Interviewer: What surface does this nanobody cover on its target, a PemK/MazF family toxin from a type II toxin-antitoxin system of a Campylobacteraceae bacterium?

The target sequence is: MKRIEQGDIYLVNFGRKYNSEIGKIRPAVIVQHDMLNRTLPHVRYKGVLVVPLTTDDVITEYKITVSKRENLHKDSFIIANWICTIDYTHILFEKGRLTKLRAQEIEELKKRICALM

The starting nanobody is: EVQLVESGGGLVQPGGSLRLSCAASGRTSSINTMGWYRQAPGKGRELVAGIIVIAPWTGYADSVKGRFTISRDNAKNTLYLQMNSLRPEDTAVYYCAFSKSGELFSDPSGWDYWGQGTLVTVSS

The two are predicted to dock like this:
């Protein structure tokens, strides 16, 4: 079972698992604490909390800019209120991790997420 | 605006090959997703293959994996579909589509630009 860490950015299939077509693929950042990530092998239903990335220049106070880096080839945005849960099996591991957020970016994202509540 | 023109369709025997091209013109710098659709007579449009530009990734419908290859020539603003081991069920009008989103999805309504289509007929 591939290990995932907070701040990792992967391609994720947001489509229905039982759809035989390509589905909906886009980059997303793993936002849950690594304590939860370490429990994934031990639970039956492997929900993972993520925020998808977009290249859409949305004007919002919940936007965090992620400059291009490693295997993320264009500047992108994280819109914190787009947080959702996906099944671990929807992460596209065969394509590898695209990049990882810097510690400061993770802290800023956590602040924006907490501000929603 | 972006304009898309497909070419390379035709009549081919089962087991044959064709290479489709999609020439793009206009303001292509905002395009982040590209794909090929097909539409058989009496059926809806079906996503066959796609590219996500920002995380370079290609994906294929199960029905064409291992037989079709999507590629692009960024310098020529051209998208390609290499179709090998063609079968009668591949007979359809093939469309290229481009989107400003960074998401590849099967719903045709989510794409911003479409070509006019090129006919591929596979028959013995």
């Amino acid at each position: 079972m591939k290990r995932i860490e907070q701040g990792d950015i992967y391609l994720v299939n947001f489509g229905r698992k039982y759809n035989s077509e390509i589905g909906k693929i886009r980059p997303a950042v793993i936002v849950q604490h690594d304590m939860l990530n370490r429990t994934l092998p031990h639970v039956r239903y492997k929900g993972v909390l993520v925020v998808p990335l977009t290249t859409d220049d949305v004007i919002t106070e919940y936007k965090i800019t992620v400059s291009k880096r490693e295997n993320l080839h264009k500047d992108s945005f994280i819109i914190a209120n787009w947080i959702c849960t996906i099944d671990y099996t929807h992460i596209l591991f065969e394509k590898g991790r695209l990049t990882k957020l810097r510690a400061q970016e993770i802290e800023e994202l956590k602040k924006r997420i907490c501000a929603l509540m | 605006e972006v304009q898309l023109v497909e070419s390379g369709g035709g009549l081919v025997q089962p087991g044959g090959s064709l290479r489709l091209s999609c020439a793009a013109s206009g303001r292509t710098s905002s395009i982040n997703t590209m794909g090929w659709y097909r539409q058989a007579p009496g059926k809806g449009r079906e996503l066959v293959a796609g590219i996500i530009v920002i995380a370079p990734w290609t994906g294929y419908a199960d029905s064409v994996k291992g037989r079709f290859t999507i590629s692009r020539d960024n310098a020529k603003n051209t998208l390609y579909l290499q179709m090998n081991s063609l079968r009668p069920e591949d007979t359809a009008v093939y469309y290229c589509a481009f989107s400003k989103s960074g998401e590849l999805f099967s719903d045709p309504s989510g794409w911003d630009y479409w070509g006019q289509g090129t006919l591929v007929t596979v028959s013995s």

Designer: It covers a patch of strands and neighbouring loops. The binder's CDR2 lies against target residues including L11, P27, H73 and K95, while CDR3 runs along I22 to R26 and CDR1 reaches T55 and K74. All structures and binding outcomes here are computed, and none has been measured.

Interviewer: Each variant is compared with its parent, the best design so far. What does W to M at position 57, in CDR2, do?

Designer: The variant is predicted to bind more weakly. The parent's tryptophan rests against target L11, I25, L92 and K95. The methionine variant cannot be placed reliably, so loss of the ring's packing is only a possible explanation.

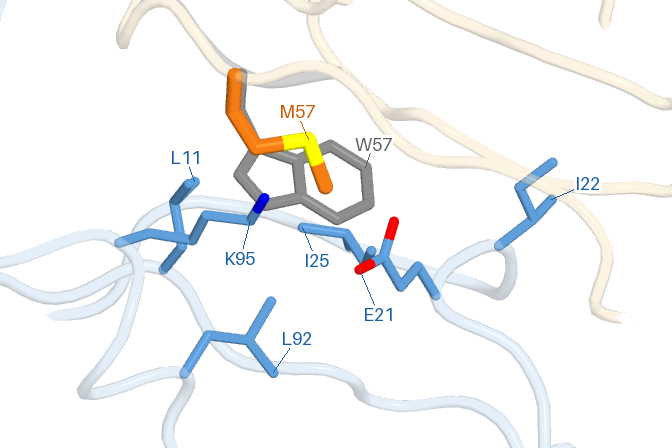
W to M at position 57, with the old side chain in gray, the new one in orange and target residues, including L11, I25, L92 and K95, in blue. The close-ups each come from a single predicted structure, whose polar contacts are dashed; only those that persist from model to model count as bonds in the text.

Interviewer: And I to D at position 54, in the same loop?

Designer: That is predicted to bind far worse. Isoleucine touches target P27, T55 and K74, and its backbone hydrogen bonds to that of H73. There is no trustworthy model of the aspartate's contacts, but burying a charge there is plausibly costly.

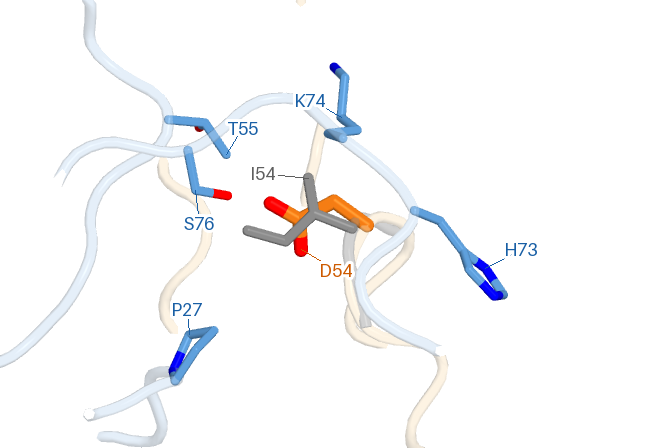
I to D at position 54, with target P27, T55, H73 and K74.

Interviewer: What about P to D at position 56, also in CDR2?

Designer: This variant is predicted to bind more tightly and becomes the parent. Proline's contact with target H73 gives way to a backbone hydrogen bond to K95, and binder I54 now reaches target L72. Releasing the proline's constraint may let the loop settle, and a negative charge may suit the nearby lysine.

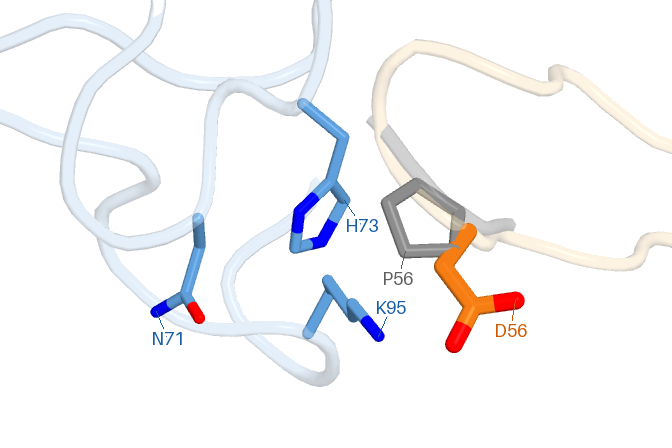
P to D at position 56, with target N71, H73 and K95.

Interviewer: How does D to W at position 56 compare?

Designer: It is inferior by the score, so aspartate stays. Tryptophan leans on target H73, as proline does, and gives up the bond to K95. That suggests the polar link is worth more here than contact with the histidine.

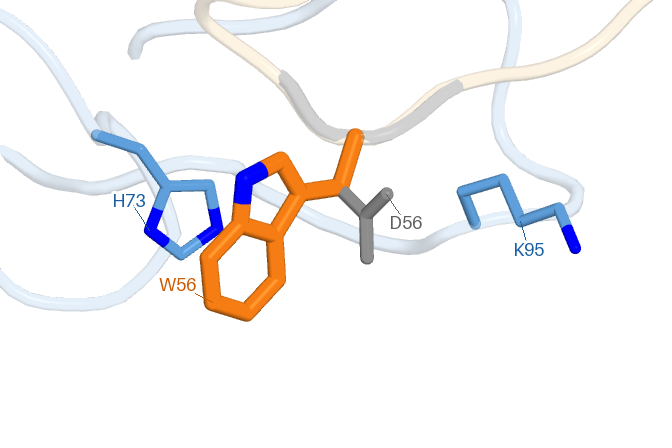
D to W at position 56, with target H73 and K95.

Interviewer: What happens with I to M at position 52, earlier in CDR2?

Designer: It is predicted to bind better, and the mutation is carried forward. Isoleucine touches only target I25, whereas the longer, unbranched methionine also reaches L11, probably filling this hydrophobic patch more fully. Elsewhere, binder G102 gains a backbone hydrogen bond to target T55, while binder I31 loses one to target K74.

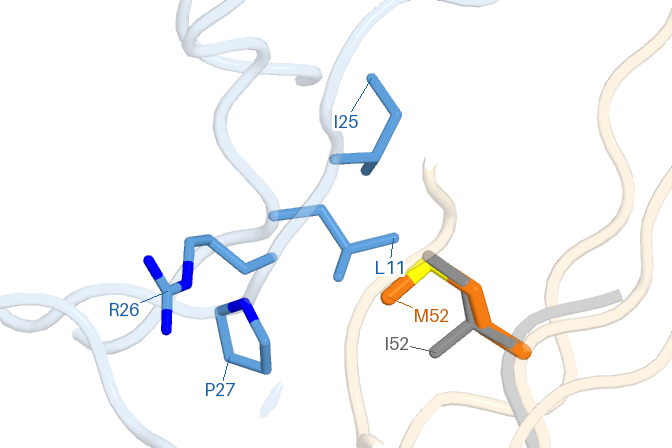
I to M at position 52, with target L11, I25, R26 and P27.

Interviewer: In CDR3, what does S to L at position 106 do?

Designer: The variant is predicted to bind far more weakly. Leucine lies against target I22 and G23, but serine's backbone pairing with G23 disappears. Binder G102, L104 and F105 also lose contacts, although W57 picks up target E21. The added bulk seems to unsettle CDR3.

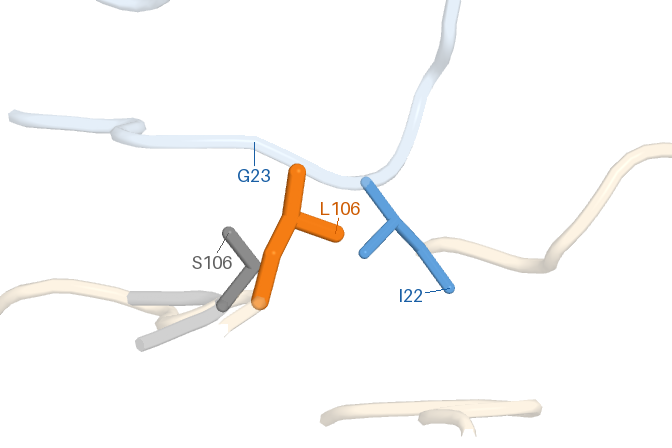
S to L at position 106, with target I22 and G23.

Interviewer: Back in CDR2, how does I to L at position 54 fare?

Designer: By the score, it is inferior. Leucine keeps the contacts with target P27, L72 and K74 and the backbone bond to H73, and even adds T55. The contacts don't explain the drop.

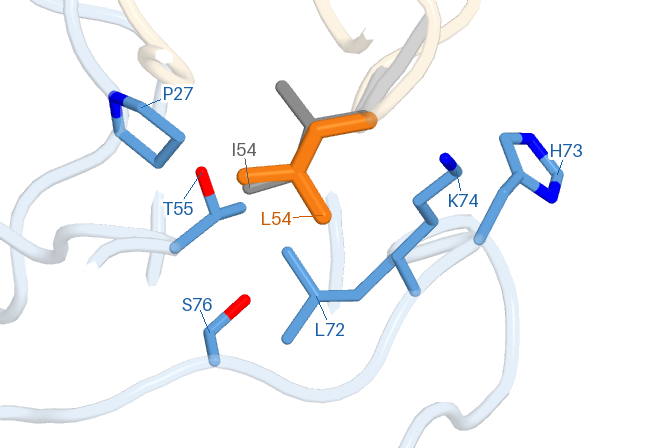
I to L at position 54, with target P27, T55, L72, H73 and K74.

Interviewer: And G to N at position 102, in CDR3?

Designer: Predicted binding is about the same, and the parent keeps glycine. Its backbone hydrogen bond to target T55 is exchanged for asparagine's bond to the backbone of L53 and a contact with T54. Gain and loss may simply cancel.

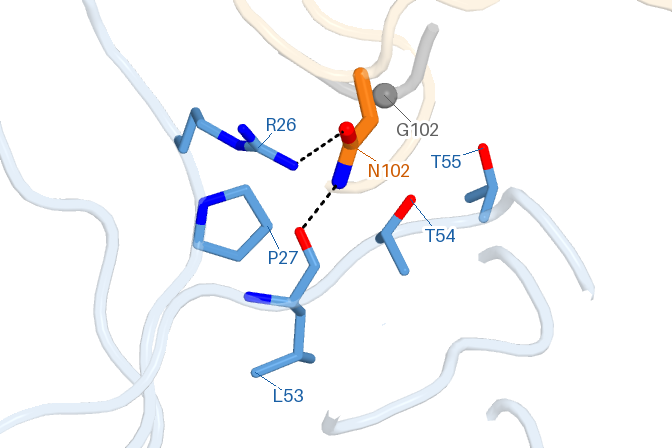
G to N at position 102, with target L53, T54 and T55.

Interviewer: What about S to M at position 106?

Designer: That variant is predicted to bind worse. Like leucine, methionine touches target I22 and G23 but forfeits the backbone bond to G23. The rest of CDR3 keeps its contacts, perhaps because a flexible side chain is easier to accommodate, which would fit the smaller penalty.

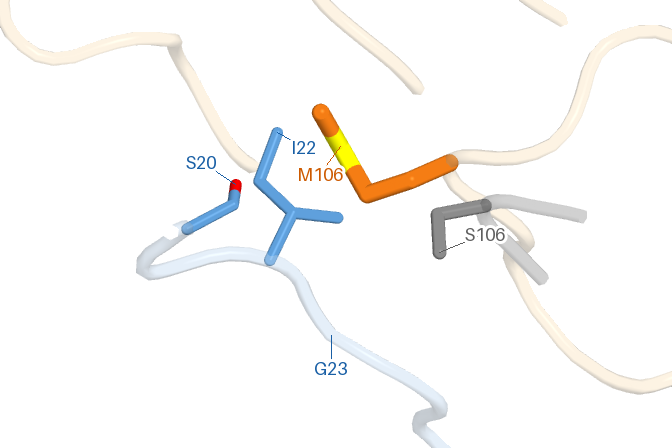
S to M at position 106, with target S20, I22 and G23.

Interviewer: How does G to R at position 102 come out?

Designer: It is far inferior by the score. Arginine touches target T54 but brings its positive charge close to target R26, so repulsion is a likely cause. The hydrogen bonds that binder G102 and N32 make to target T55 are also lost.

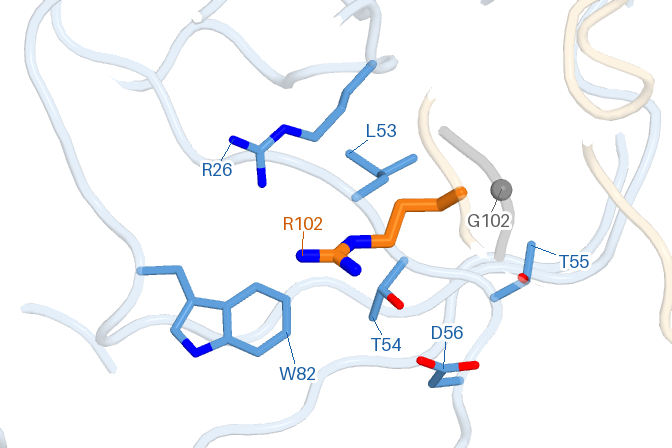
G to R at position 102, with target R26, T54 and T55.

Interviewer: Further along CDR3, what does L to Q at position 104 do?

Designer: It is predicted to bind more weakly. Leucine sits against target I22 and pairs its backbone with I25, whereas glutamine only grazes K24. The pose shifts as well: some contacts form elsewhere, but binder M52 leaves target L11 and binder W57 leaves target L92. Leucine may help hold the loop in register.

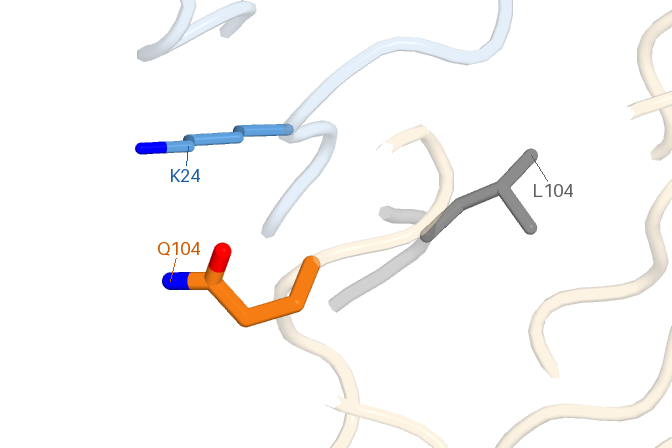
L to Q at position 104, with target K24 and the old binder superimposed on the new pose.

Interviewer: And W to F at position 57?

Designer: The two are predicted to bind about equally, so tryptophan stays. Phenylalanine retains target L11, L92 and K95 but not I25, and binder M52 loses its contact with L11. A smaller aromatic ring apparently does much the same job.

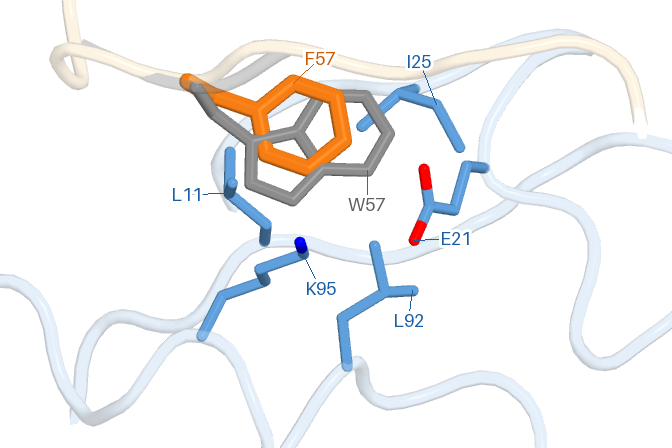
W to F at position 57, with target L11, I25, L92 and K95.

Interviewer: What happens with G to I at position 102?

Designer: This variant is superior by the score and becomes the parent. In place of glycine's backbone bond to target T55, isoleucine nestles against R26, T54 and T55. Binder S106 also gains packing against target G23, while binder N32 loses its bond to T55. An uncharged, branched side chain probably suits the carbon-rich parts of the arginine and threonines.

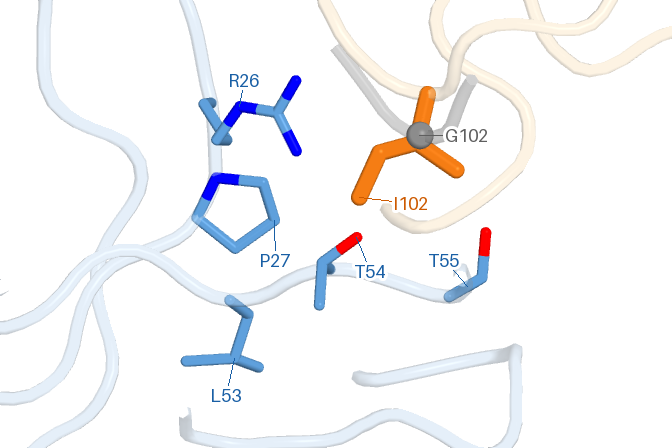
G to I at position 102, with target R26, T54 and T55.

Interviewer: From that parent, how does S to G at position 106 fare?

Designer: It is predicted to bind worse. Glycine preserves the backbone pairing with target G23 but lacks serine's additional hydrogen bond and packing there. Being small seems insufficient, and the hydroxyl probably contributes.

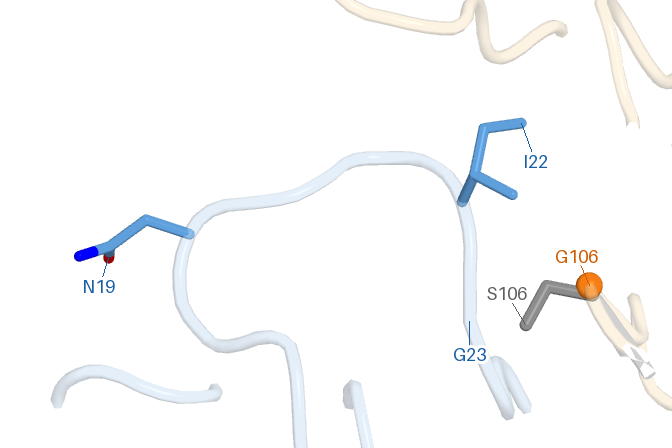
S to G at position 106, with target N19, I22 and G23.

Interviewer: What about L to N at position 104?

Designer: Weaker binding is predicted. In this parent, leucine both touches target I25 and bonds to its backbone, while asparagine merely brushes G23. CDR1 gains contacts as the pose moves, but binder M52, I54 and W57 all give some up. As with glutamine, a polar amide seems a poor match for this hydrophobic spot.

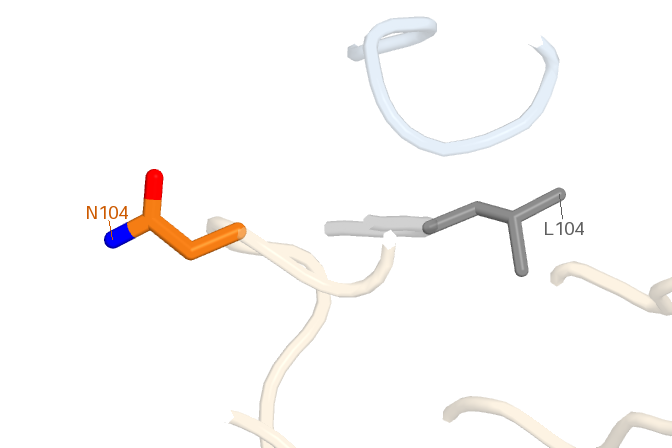
L to N at position 104, with the old binder superimposed on the new pose and no target residue near enough to draw.

Interviewer: And L to Y at position 104?

Designer: The variant is inferior by the score. Tyrosine keeps both interactions with target I25 and adds I22, so its own contacts don't explain the result. Binder S106 loses its packing against target G23, which may mean the larger ring nudges the loop.

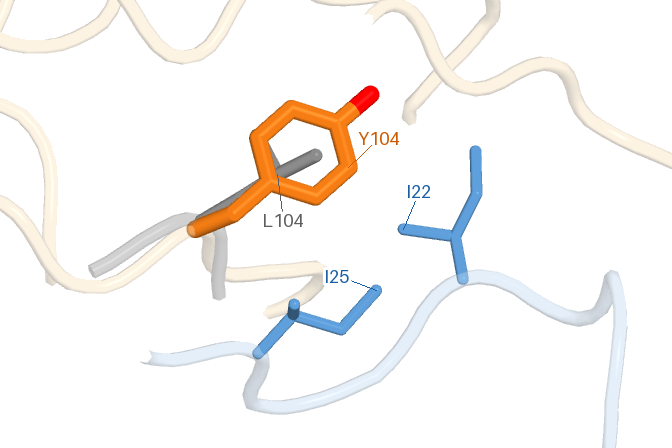
L to Y at position 104, with target I22 and I25.

Interviewer: What does W to L at position 57 do?

Designer: It is predicted to bind far more weakly. Leucine keeps target L11 and K95 but trades L92 for I25. Although CDR1 gains contacts, binder S106 loses its hydrogen bonds and packing with target G23. Removing the ring may change how the whole nanobody sits.

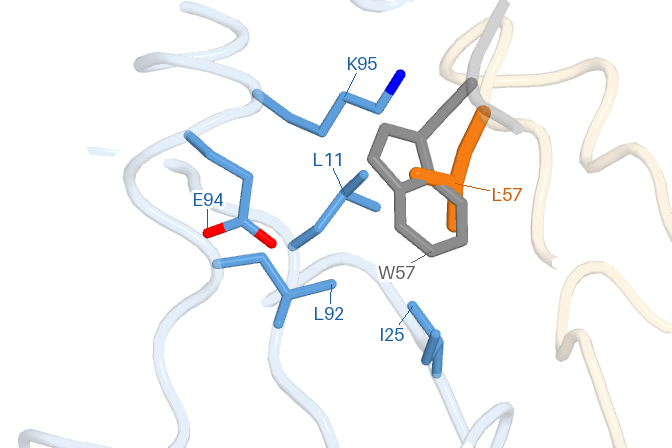
W to L at position 57, with target L11, I25, L92 and K95.

Interviewer: How about W to I at position 57?

Designer: That is predicted to bind far worse. Isoleucine touches target L11 and K95 but misses L92, and binder S106 loses packing against target G23. New contacts from binder N32 and T58 do not compensate. Both aromatic residues reach L92, which suggests that a ring's breadth and reach matter here.

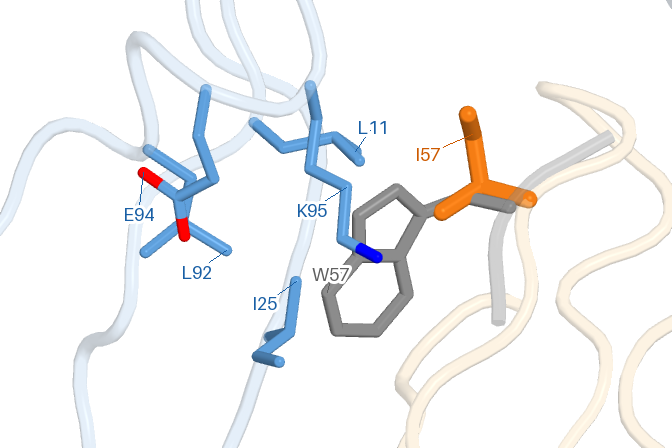
W to I at position 57, with target L11, I25, L92 and K95.

Interviewer: Which design is best overall?

Designer: The one combining I to M at position 52, P to D at position 56 and G to I at position 102. It is predicted to bind far better than the starting nanobody, and its interface is modelled with confidence.

Its sequence is: EVQLVESGGGLVQPGGSLRLSCAASGRTSSINTMGWYRQAPGKGRELVAGIMVIADWTGYADSVKGRFTISRDNAKNTLYLQMNSLRPEDTAVYYCAFSKSIELFSDPSGWDYWGQGTLVTVSS

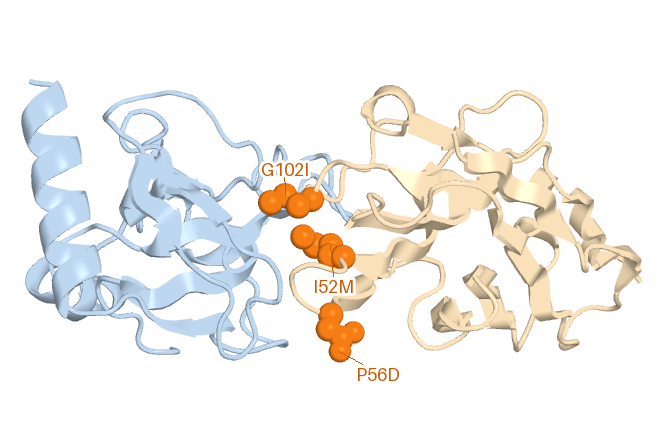
The whole final complex, with the target in pale blue, the binder in pale orange and the side chains that differ from the start as orange spheres.

Interviewer: So what does this target want from a binder?

Designer: The predictions favor hydrophobic packing by CDR2 and CDR3, supported by backbone hydrogen bonds to target G23, I25 and H73. In CDR2, they favor methionine at 52 over target L11 and I25, isoleucine at 54 against P27, aspartate at 56 beside K95, and tryptophan or phenylalanine at 57 spanning L11 and L92.

In CDR3, they favor isoleucine at 102 against target R26, T54 and T55, leucine at 104 on I25, and serine at 106 on G23. Binder E103 also forms a modelled salt bridge with target R26, though no variant tests its value.

On the binder, the predictions argue against aspartate or even leucine at 54, proline or tryptophan at 56, and a nonaromatic side chain at 57. They also disfavor a positive charge at 102, an amide or tyrosine at 104, and either adding bulk or removing the side chain at 106.